# Substitutions in a minibinder against a Sphingomonas methyltransferase

The target was a SAM-dependent methyltransferase from Sphingomonas.

Target sequence: MRHRCAVRIVDADCACGTMLIAAVRYAREIGFTAIEGRGIDGSPMLIGRARAAAARLRDPAIGLSFEVADVIEAMAVEADAPADIVLWHGDRPGDDHPGLRASLAAAGDRIIDGRRPRGTKVLAA

Starting minibinder sequence: RRRRLEELLEYGENEELSDEELEEFVREQRDRFFSEEPDDEEAEVIDKLFERLIERILRRFRRQ

Backbone model:
Amino acid sequence: MRHRCAVRIVDADCACGTMLIAAVRYAREIGFTAIEGRGIDGSPMLIGRARAAAARLRDPAIGLSFEVADVIEAMAVEADAPADIVLWHGDRPGDDHPGLRASLAAAGDRIIDGRRPRGTKVLAA
Amino acid sequence: RRRRLEELLEYGENEELSDEELEEFVREQRDRFFSEEPDDEEAEVIDKLFERLIERILRRFRRQ
Repeated sequence: MRHRCAVRIVDADCACGTMLIAAVRYAREIGFTAIEGRGIDGSPMLIGRARAAAARLRDPAIGLSFEVADVIEAMAVEADAPADIVLWHGDRPGDDHPGLRASLAAAGDRIIDGRRPRGTKVLAA
Repeated sequence: RRRRLEELLEYGENEELSDEELEEFVREQRDRFFSEEPDDEEAEVIDKLFERLIERILRRFRRQ
């Protein structure tokens, strides 16, 4: 009986990294031995916080990196070697880029999409 | 309402749900709470549900 031992997770709008860090720690806890996580966000301040938080995680099975990048460009780079899991939170204004869904789908085998429907904004107008 | 939030977390841990069913559940809860401007406690529960979904998917990858 064989269990998968490696996983790569990309968080396409990682903010300060809390969710991605929790995900890689959980992957380690349940027995993965080669865990890669990559967080992308457009805010240098949030990425700085993410890197600081990741520096506290000292586990040789876990490789974390955080980069300031445009999501469309970053997902195109990931498409050359797609991730196992792509996270998209979709909880910040301006997240409705044309072609975003196609970019996420090219970047990973499994997309976990937590987006709010944008229809609730119409109630205010 | 806070005790109902704990019940939502317990439901999200139901292993008989498929990954797609759990994902739909999480999205529905996020839609419901965000349409009414969630307070800090509701936002925290929503984040926990998303975390539980990720954990569920990782467990399934581990098994396969």

All complex structures were predicted, and every effect on binding was computed from them rather than measured.

## Ile54Val + Arg59Lys

The first design, Ile54Val + Arg59Lys in helix 3, came out level with the starting sequence, which remained the current lead. Binder Ile54 had touched target Met19, Leu87 and Ile112, whereas the smaller valine reached only Ile112. Lys59 still lay against target Tyr26 but lacked the arginine's hydrogen bond to it. The interface apparently tolerated this conservative trimming.

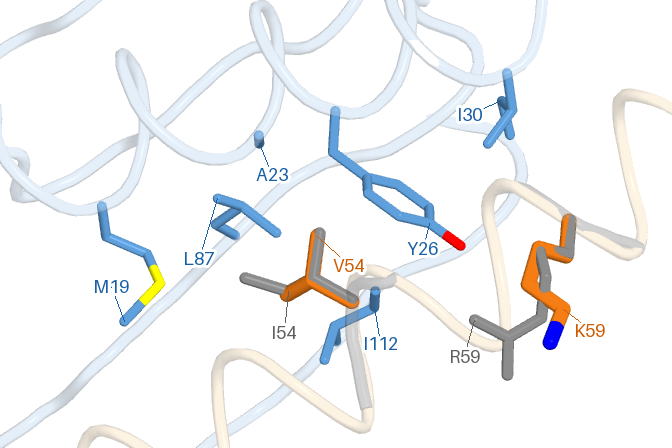
Ile54Val + Arg59Lys near target Met19, Tyr26, Leu87 and Ile112, with old side chains gray, new ones orange and target residues blue. Here and below, any dashes link polar atoms that lie close in one sampled model; the discussion ignores those that don't recur across predictions.

## Glu23Ala + Glu55Leu + Phe61Arg

Glu23Ala + Glu55Leu + Phe61Arg came out behind in the prediction and was discarded. In the current lead, Glu23 of helix 2 formed a salt bridge with target Arg110, while in helix 3 Glu55 lay against target Tyr26 and Phe61 against Arg4, Asp84 and Ile85. The variant could not be placed reliably. A charge beside hydrophobic Ile85 may have been costly, but no substitution was isolated.

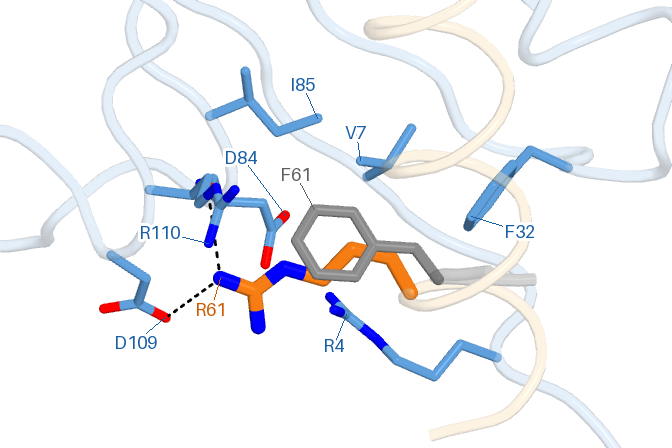
Phe61Arg beside target Arg4, Asp84, Ile85 and Arg110.

## Glu23Ala + Ser35Asp

Paired with Ser35Asp in helix 2, Glu23Ala left the prediction about unchanged, and neither was kept. Alanine gave up the salt bridge to target Arg110 and a hydrogen bond to the Asp113 backbone. Binder Asp35, replacing a serine with no steady contact, paired with target Arg118, and binder Asp31 paired with Arg115. Either Glu23 was dispensable or the new salt bridges compensated.

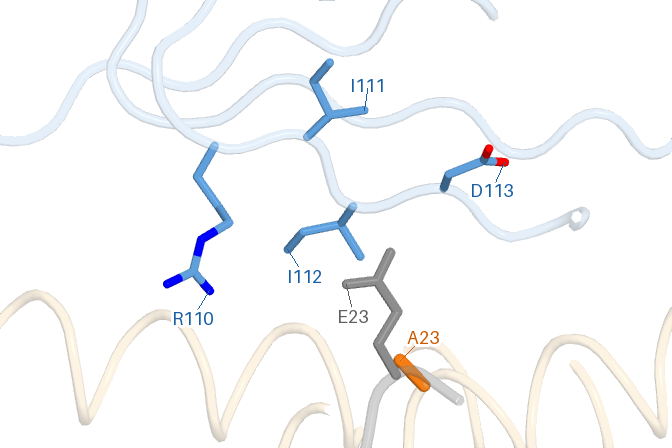
Glu23Ala beside target Arg110, Ile112 and Asp113.

## Arg59Glu + Arg62Met

Arg59Glu + Arg62Met, late in helix 3, finished level with the current lead and was not adopted. Despite its reversed charge, Glu59 still hydrogen-bonded to target Tyr26. Binder Arg62 had bonded to the backbone of target Arg4, Ile30 and Gly31; methionine bonded to Arg4 through its own backbone and rested on Ile30, Gly31 and Phe32. Neither position seemed to require a positive charge.

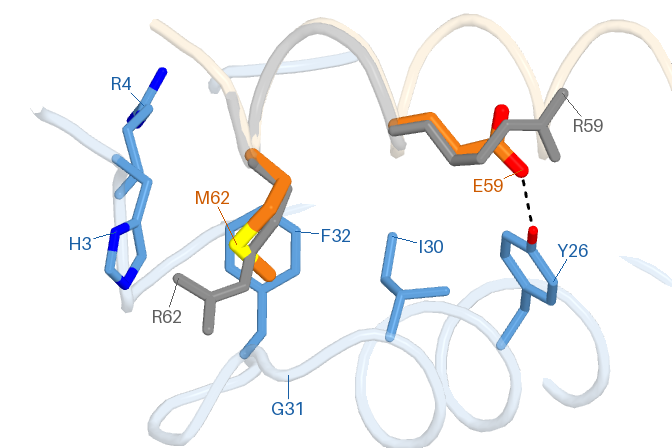
Arg59Glu + Arg62Met near target Arg4, Tyr26, Ile30 and Phe32.

## Glu55Leu + Leu58Trp

With Glu55Leu + Leu58Trp, the design came out far behind in the prediction and was dropped. Binder Leu58 had sat between Tyr26 and Ala27 of a target helix and Ile85 of a target strand. No dependable complex emerged for the variant. Tryptophan was plausibly too bulky for that space, although Leu55 may have contributed.

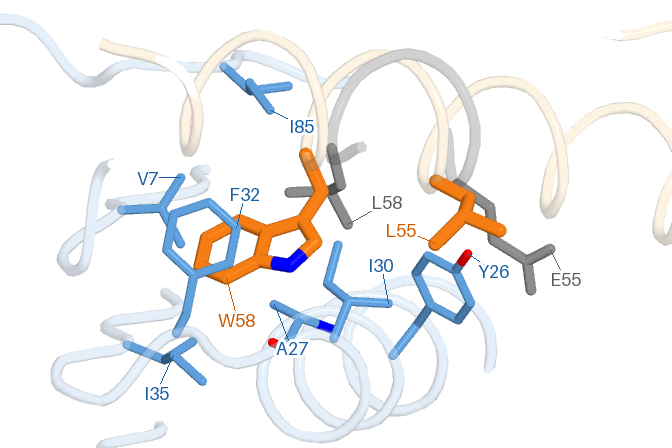
Glu55Leu + Leu58Trp laid onto the earlier design's pose, near target Tyr26, Ala27, Phe32 and Ile85.

## Glu51Asp + Phe61Leu + Arg62Glu

The prediction put Glu51Asp + Phe61Leu + Arg62Glu far behind, so the current lead stood. These helix 3 substitutions shrank the side chains that had met target Met19 and Ile85 and reversed the charge beside target Gly31. Glutamate cannot donate hydrogen bonds to backbone carbonyls and might be repelled by them, but without a reliable complex this remained conjecture.

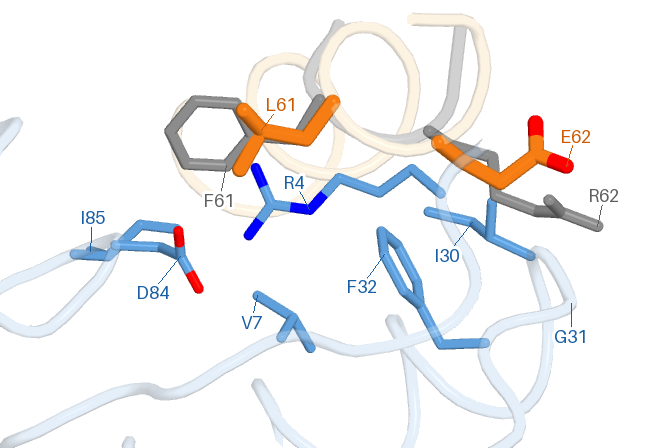
Phe61Leu + Arg62Glu near target Arg4, Gly31, Phe32 and Ile85.

## Glu51Trp + Leu58Gln

Glu51Trp + Leu58Gln fell far behind in the prediction and was rejected. It put a large ring where binder Glu51 had touched target Met19, and a polar amide into the hydrophobic site of binder Leu58. Burying an amide without hydrogen-bond partners is unfavorable, a possible explanation that the uncertain structure could not confirm.

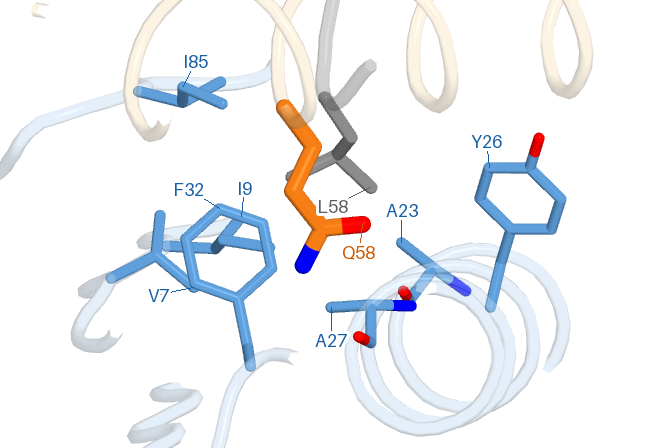
Leu58Gln laid onto the earlier design's pose, among target Tyr26, Ala27, Phe32 and Ile85.

## Glu23Asp + Glu51Arg + Leu58Phe

The design carrying Glu23Asp + Glu51Arg + Leu58Phe came out far behind and was set aside. Its placement was unresolved. The shorter acid near target Arg110 or the arginine near target Met19 could have mattered. However, tryptophan, glutamine and phenylalanine at binder position 58 had now each accompanied a large setback, suggesting a site selective for both size and hydrophobicity.

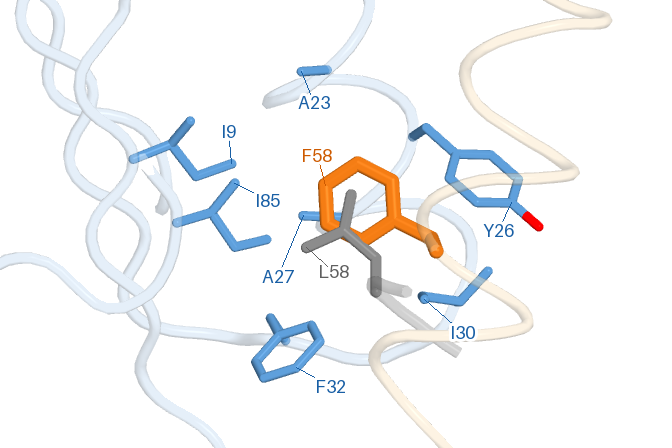
Leu58Phe among target Ile9, Tyr26, Ala27 and Ile85.

## Arg30Tyr + Phe61Leu + Arg62Tyr

Arg30Tyr + Phe61Leu + Arg62Tyr matched the current lead in the prediction without replacing it. In helix 2, Tyr30 traded a salt bridge to target Asp91 and backbone hydrogen bonds for contact with Gly114, Arg115 and Arg116. Binder Leu61 retained only target Ile85, while Tyr62 covered target His3, Ile30, Gly31 and Phe32. Leu61 alone was therefore unlikely to explain its earlier design's setback.

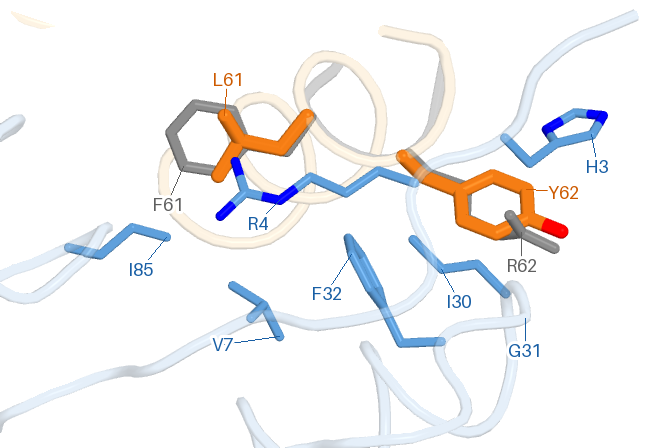
Phe61Leu + Arg62Tyr near target His3, Ile30, Phe32 and Ile85.

## Glu55Asp + Arg59Gln + Phe61Arg

Glu55Asp + Arg59Gln + Phe61Arg came out far behind in the prediction and was not kept. The first two substitutions altered binder residues touching target Tyr26, and the third put a positive charge near target Arg4. As in the earlier Arg61 design, no trustworthy complex was obtained, which cast suspicion on that arginine without isolating it.

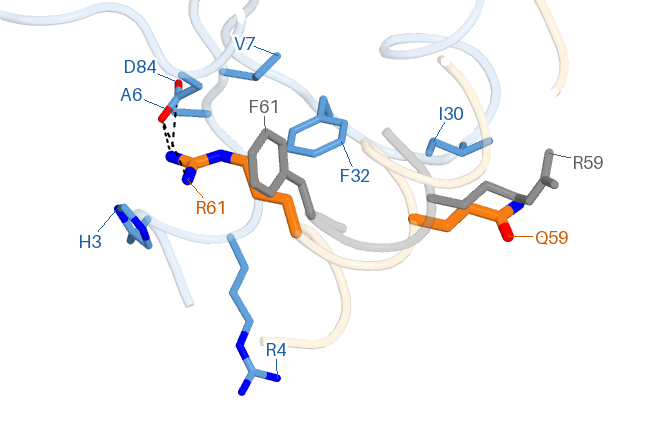
Arg59Gln + Phe61Arg near target Arg4, Ile30, Phe32 and Asp84.

## Glu55Tyr + Phe61Gln + Gln64Trp

Combining Glu55Tyr + Phe61Gln + Gln64Trp left the design behind the current lead, which was retained. Binder Tyr55 reached target Ile30 as well as Tyr26, and the terminal Trp64 settled against target Arg4, which glutamine had only grazed. Binder Gln61 hydrogen-bonded to Arg4 but left Asp84 and Ile85. Losing hydrophobic contact there may have outweighed the gains.

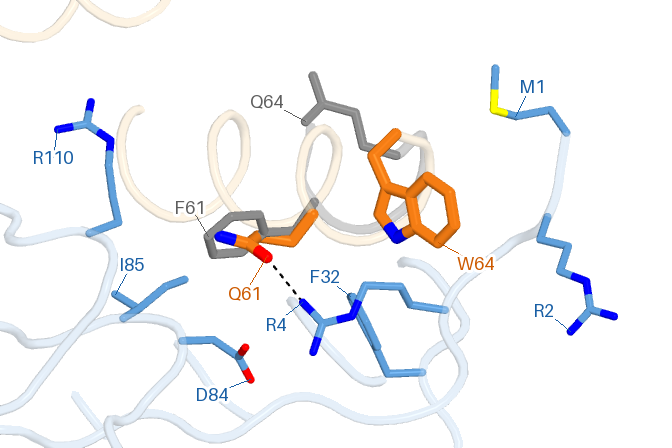
Phe61Gln + Gln64Trp near target Arg2, Arg4, Asp84 and Ile85.

## Arg27His + Phe34Gln + Arg62Phe

Arg27His + Phe34Gln + Arg62Phe came out about even and was not carried forward. In helix 2, His27 preserved a hydrogen bond to the target Asp113 backbone, and Gln34 made new ones to target Gly90 and Arg115. Binder Phe62 covered the same patch as tyrosine had. Binder Arg30, however, lost its salt bridge to target Asp91, so gains and losses may have cancelled.

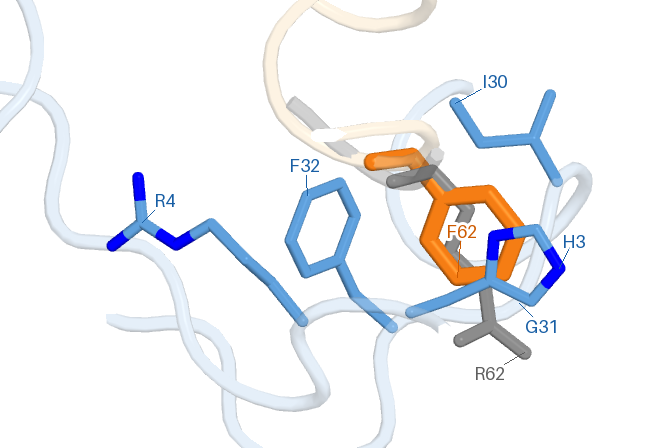
Arg62Phe beside target His3, Arg4, Ile30, Gly31 and Phe32.

## Arg27Lys + Ile57Val

Arg27Lys + Ile57Val made no clear difference to the prediction, leaving the current lead in place. Binder Lys27 lay against target Asp113 and Gly114 without the arginine's backbone hydrogen bond. In helix 3, Val57 retained target Arg110 and Ile112 and added Ile85. Preserving charge at one site and branched hydrophobic character at the other seemed sufficient.

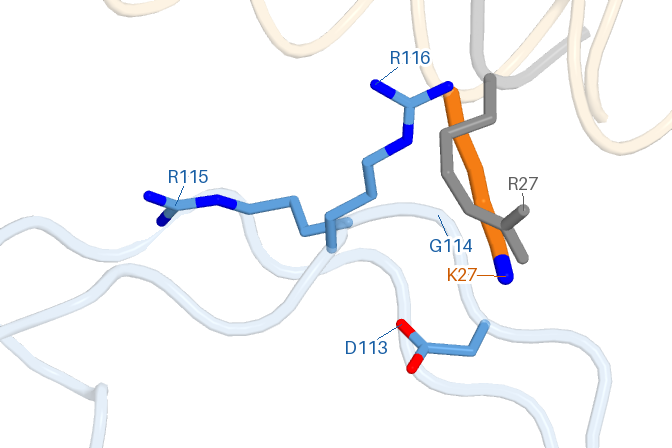
Arg27Lys beside target Asp113, Gly114, Arg115 and Arg116.

## Phe50Ile + Glu55Asp + Phe61Leu

The helix 3 design Phe50Ile + Glu55Asp + Phe61Leu came out level and was not adopted. Binder Phe50 had spanned target Met19, His89, Ile112 and Gly114; isoleucine touched only Met19. Asp55 merely brushed target Tyr26, and Leu61 again held only target Ile85. A new hydrogen bond from binder Glu51 to Tyr26 may have helped, but the contacts did not fully explain this tolerance.

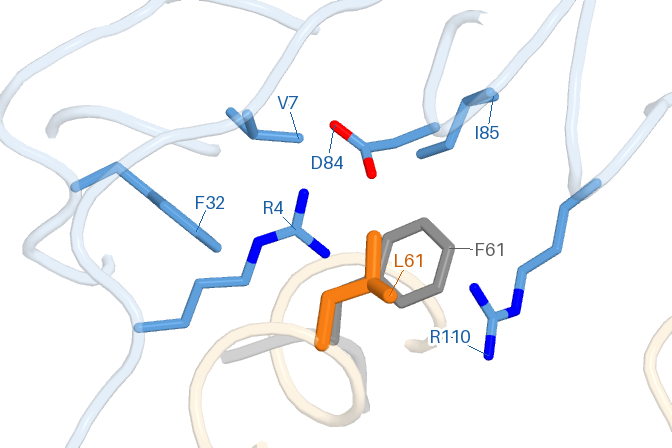
Phe61Leu beside target Arg4, Asp84 and Ile85.

## Phe50Lys + Glu55Lys

Phe50Lys + Glu55Lys came out behind in the prediction and was discarded. Binder Lys50 kept target Met19 and hydrogen-bonded to His89, but lost Ile112 and Gly114, while Lys55 still touched target Tyr26. Since isoleucine had shed those same contacts without penalty, added positive charge against this arginine-rich surface was a likelier cause than lost packing.

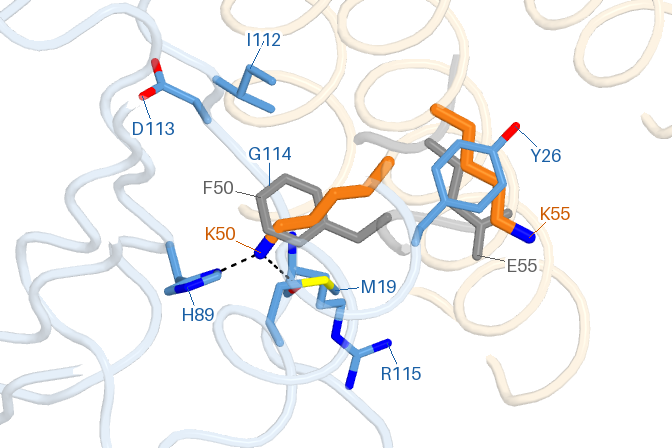
Phe50Lys + Glu55Lys near target Met19, Tyr26, His89 and Ile112.

## Glu23Gln + Glu51Met + Glu55Gln

Glu23Gln + Glu51Met + Glu55Gln came out ahead in the prediction and became the current lead. Binder Gln23 gave up the salt bridge to target Arg110 but bonded to both backbone and side chain of Asp113, as an amide donor can. Met51 extended its position's contact from target Met19 to Ala22 and Ala23, a nonpolar patch presumably better suited to methionine than glutamate. Gln55 stayed against target Tyr26.

Salt bridges also shifted: binder Arg27 and Asp31 paired with target Asp113 and Arg115, respectively, while binder Arg30 lost its pairing with Asp91. No single substitution could be credited.

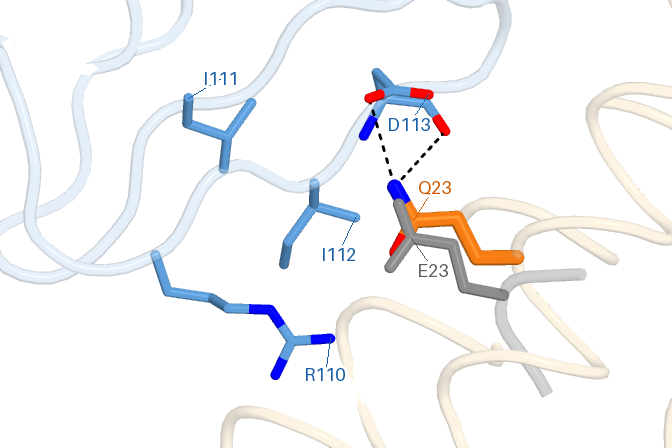
Glu23Gln beside target Arg110, Ile112 and Asp113.

## Phe34Leu + Leu58Ile

Added to that lead, Phe34Leu + Leu58Ile came out ahead, and both were retained. Binder Phe34 had by then touched target Asp91, Arg92, Pro93 and Arg115; leucine kept Pro93 and Arg115. Binder Ile58 held target Tyr26 and Ala27 and gained Ile9, Ala23 and Phe32, leaving Ile85 to binder Ile57. Isoleucine matches leucine in size and hydrophobicity but branches differently, and may have fitted the pocket better, although its effect was not separated from that of Leu34.

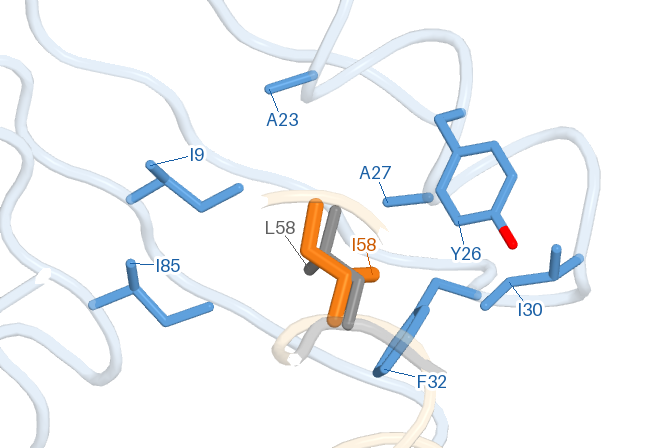
Leu58Ile among target Ile9, Ala23, Tyr26, Ala27 and Phe32.

## Leu5Ala + Arg63Gly

The prediction placed Leu5Ala + Arg63Gly ahead of the current lead, which it replaced. Position 5, in helix 1, made no steady target contact before or after. In the binder's terminal loop, Arg63 had only skimmed target Arg2 and His3, and glycine had no lasting contact. Binder Arg62 also lost a backbone-to-backbone hydrogen bond with target Arg4. These contacts did not explain the gain.

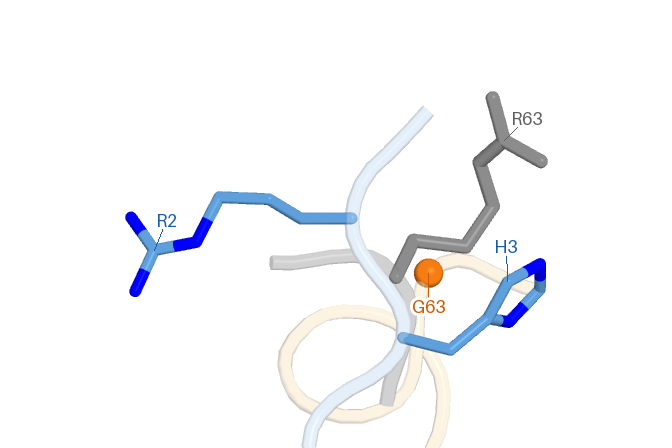
Arg63Gly beside target Arg2 and His3.

## Leu5Ala + Glu23Gln + Phe34Leu + Glu51Met + Glu55Gln + Leu58Ile + Arg63Gly

The design with these accumulated substitutions was the best overall, coming out far ahead of the start with a confidently predicted interface.

Final sequence: RRRRAEELLEYGENEELSDEELQEFVREQRDRFLSEEPDDEEAEVIDKLFMRLIQRIIRRFRGQ

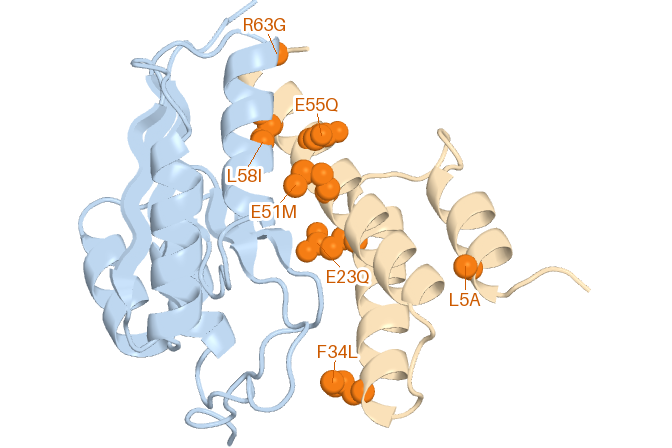
The whole final complex, with the target pale blue, the binder pale orange and side chains that differ from the start as orange spheres.

Against this target, the predictions favored a hydrophobic face on binder helix 3. Phe50, Leu53, Ile54 and Ile57 gathered around target Ile112, Met51 covered target Met19 and Ala22, and Ile58 filled the pocket beside target Tyr26 and Ala27. Position 58 appeared to need a medium-sized aliphatic side chain, and position 61 phenylalanine or leucine against target Ile85. Smaller hydrophobic residues were tolerated at 50, 54 and 57. Gln55 and Arg59 lined target Tyr26, while position 62 accepted arginine, methionine or an aromatic ring over target Gly31 and Phe32.

On helix 2, the favored design offered hydrogen-bond donors: Gln23 and Arg27 to target Asp113, and Arg30 to the target His89 backbone. Individual salt bridges there seemed exchangeable. The predictions disfavored designs with aromatic or polar residues at 58, arginine or glutamine at 61, glutamate at 62, leucine at 55, or lysines at both 50 and 55, although each was tested only alongside other substitutions.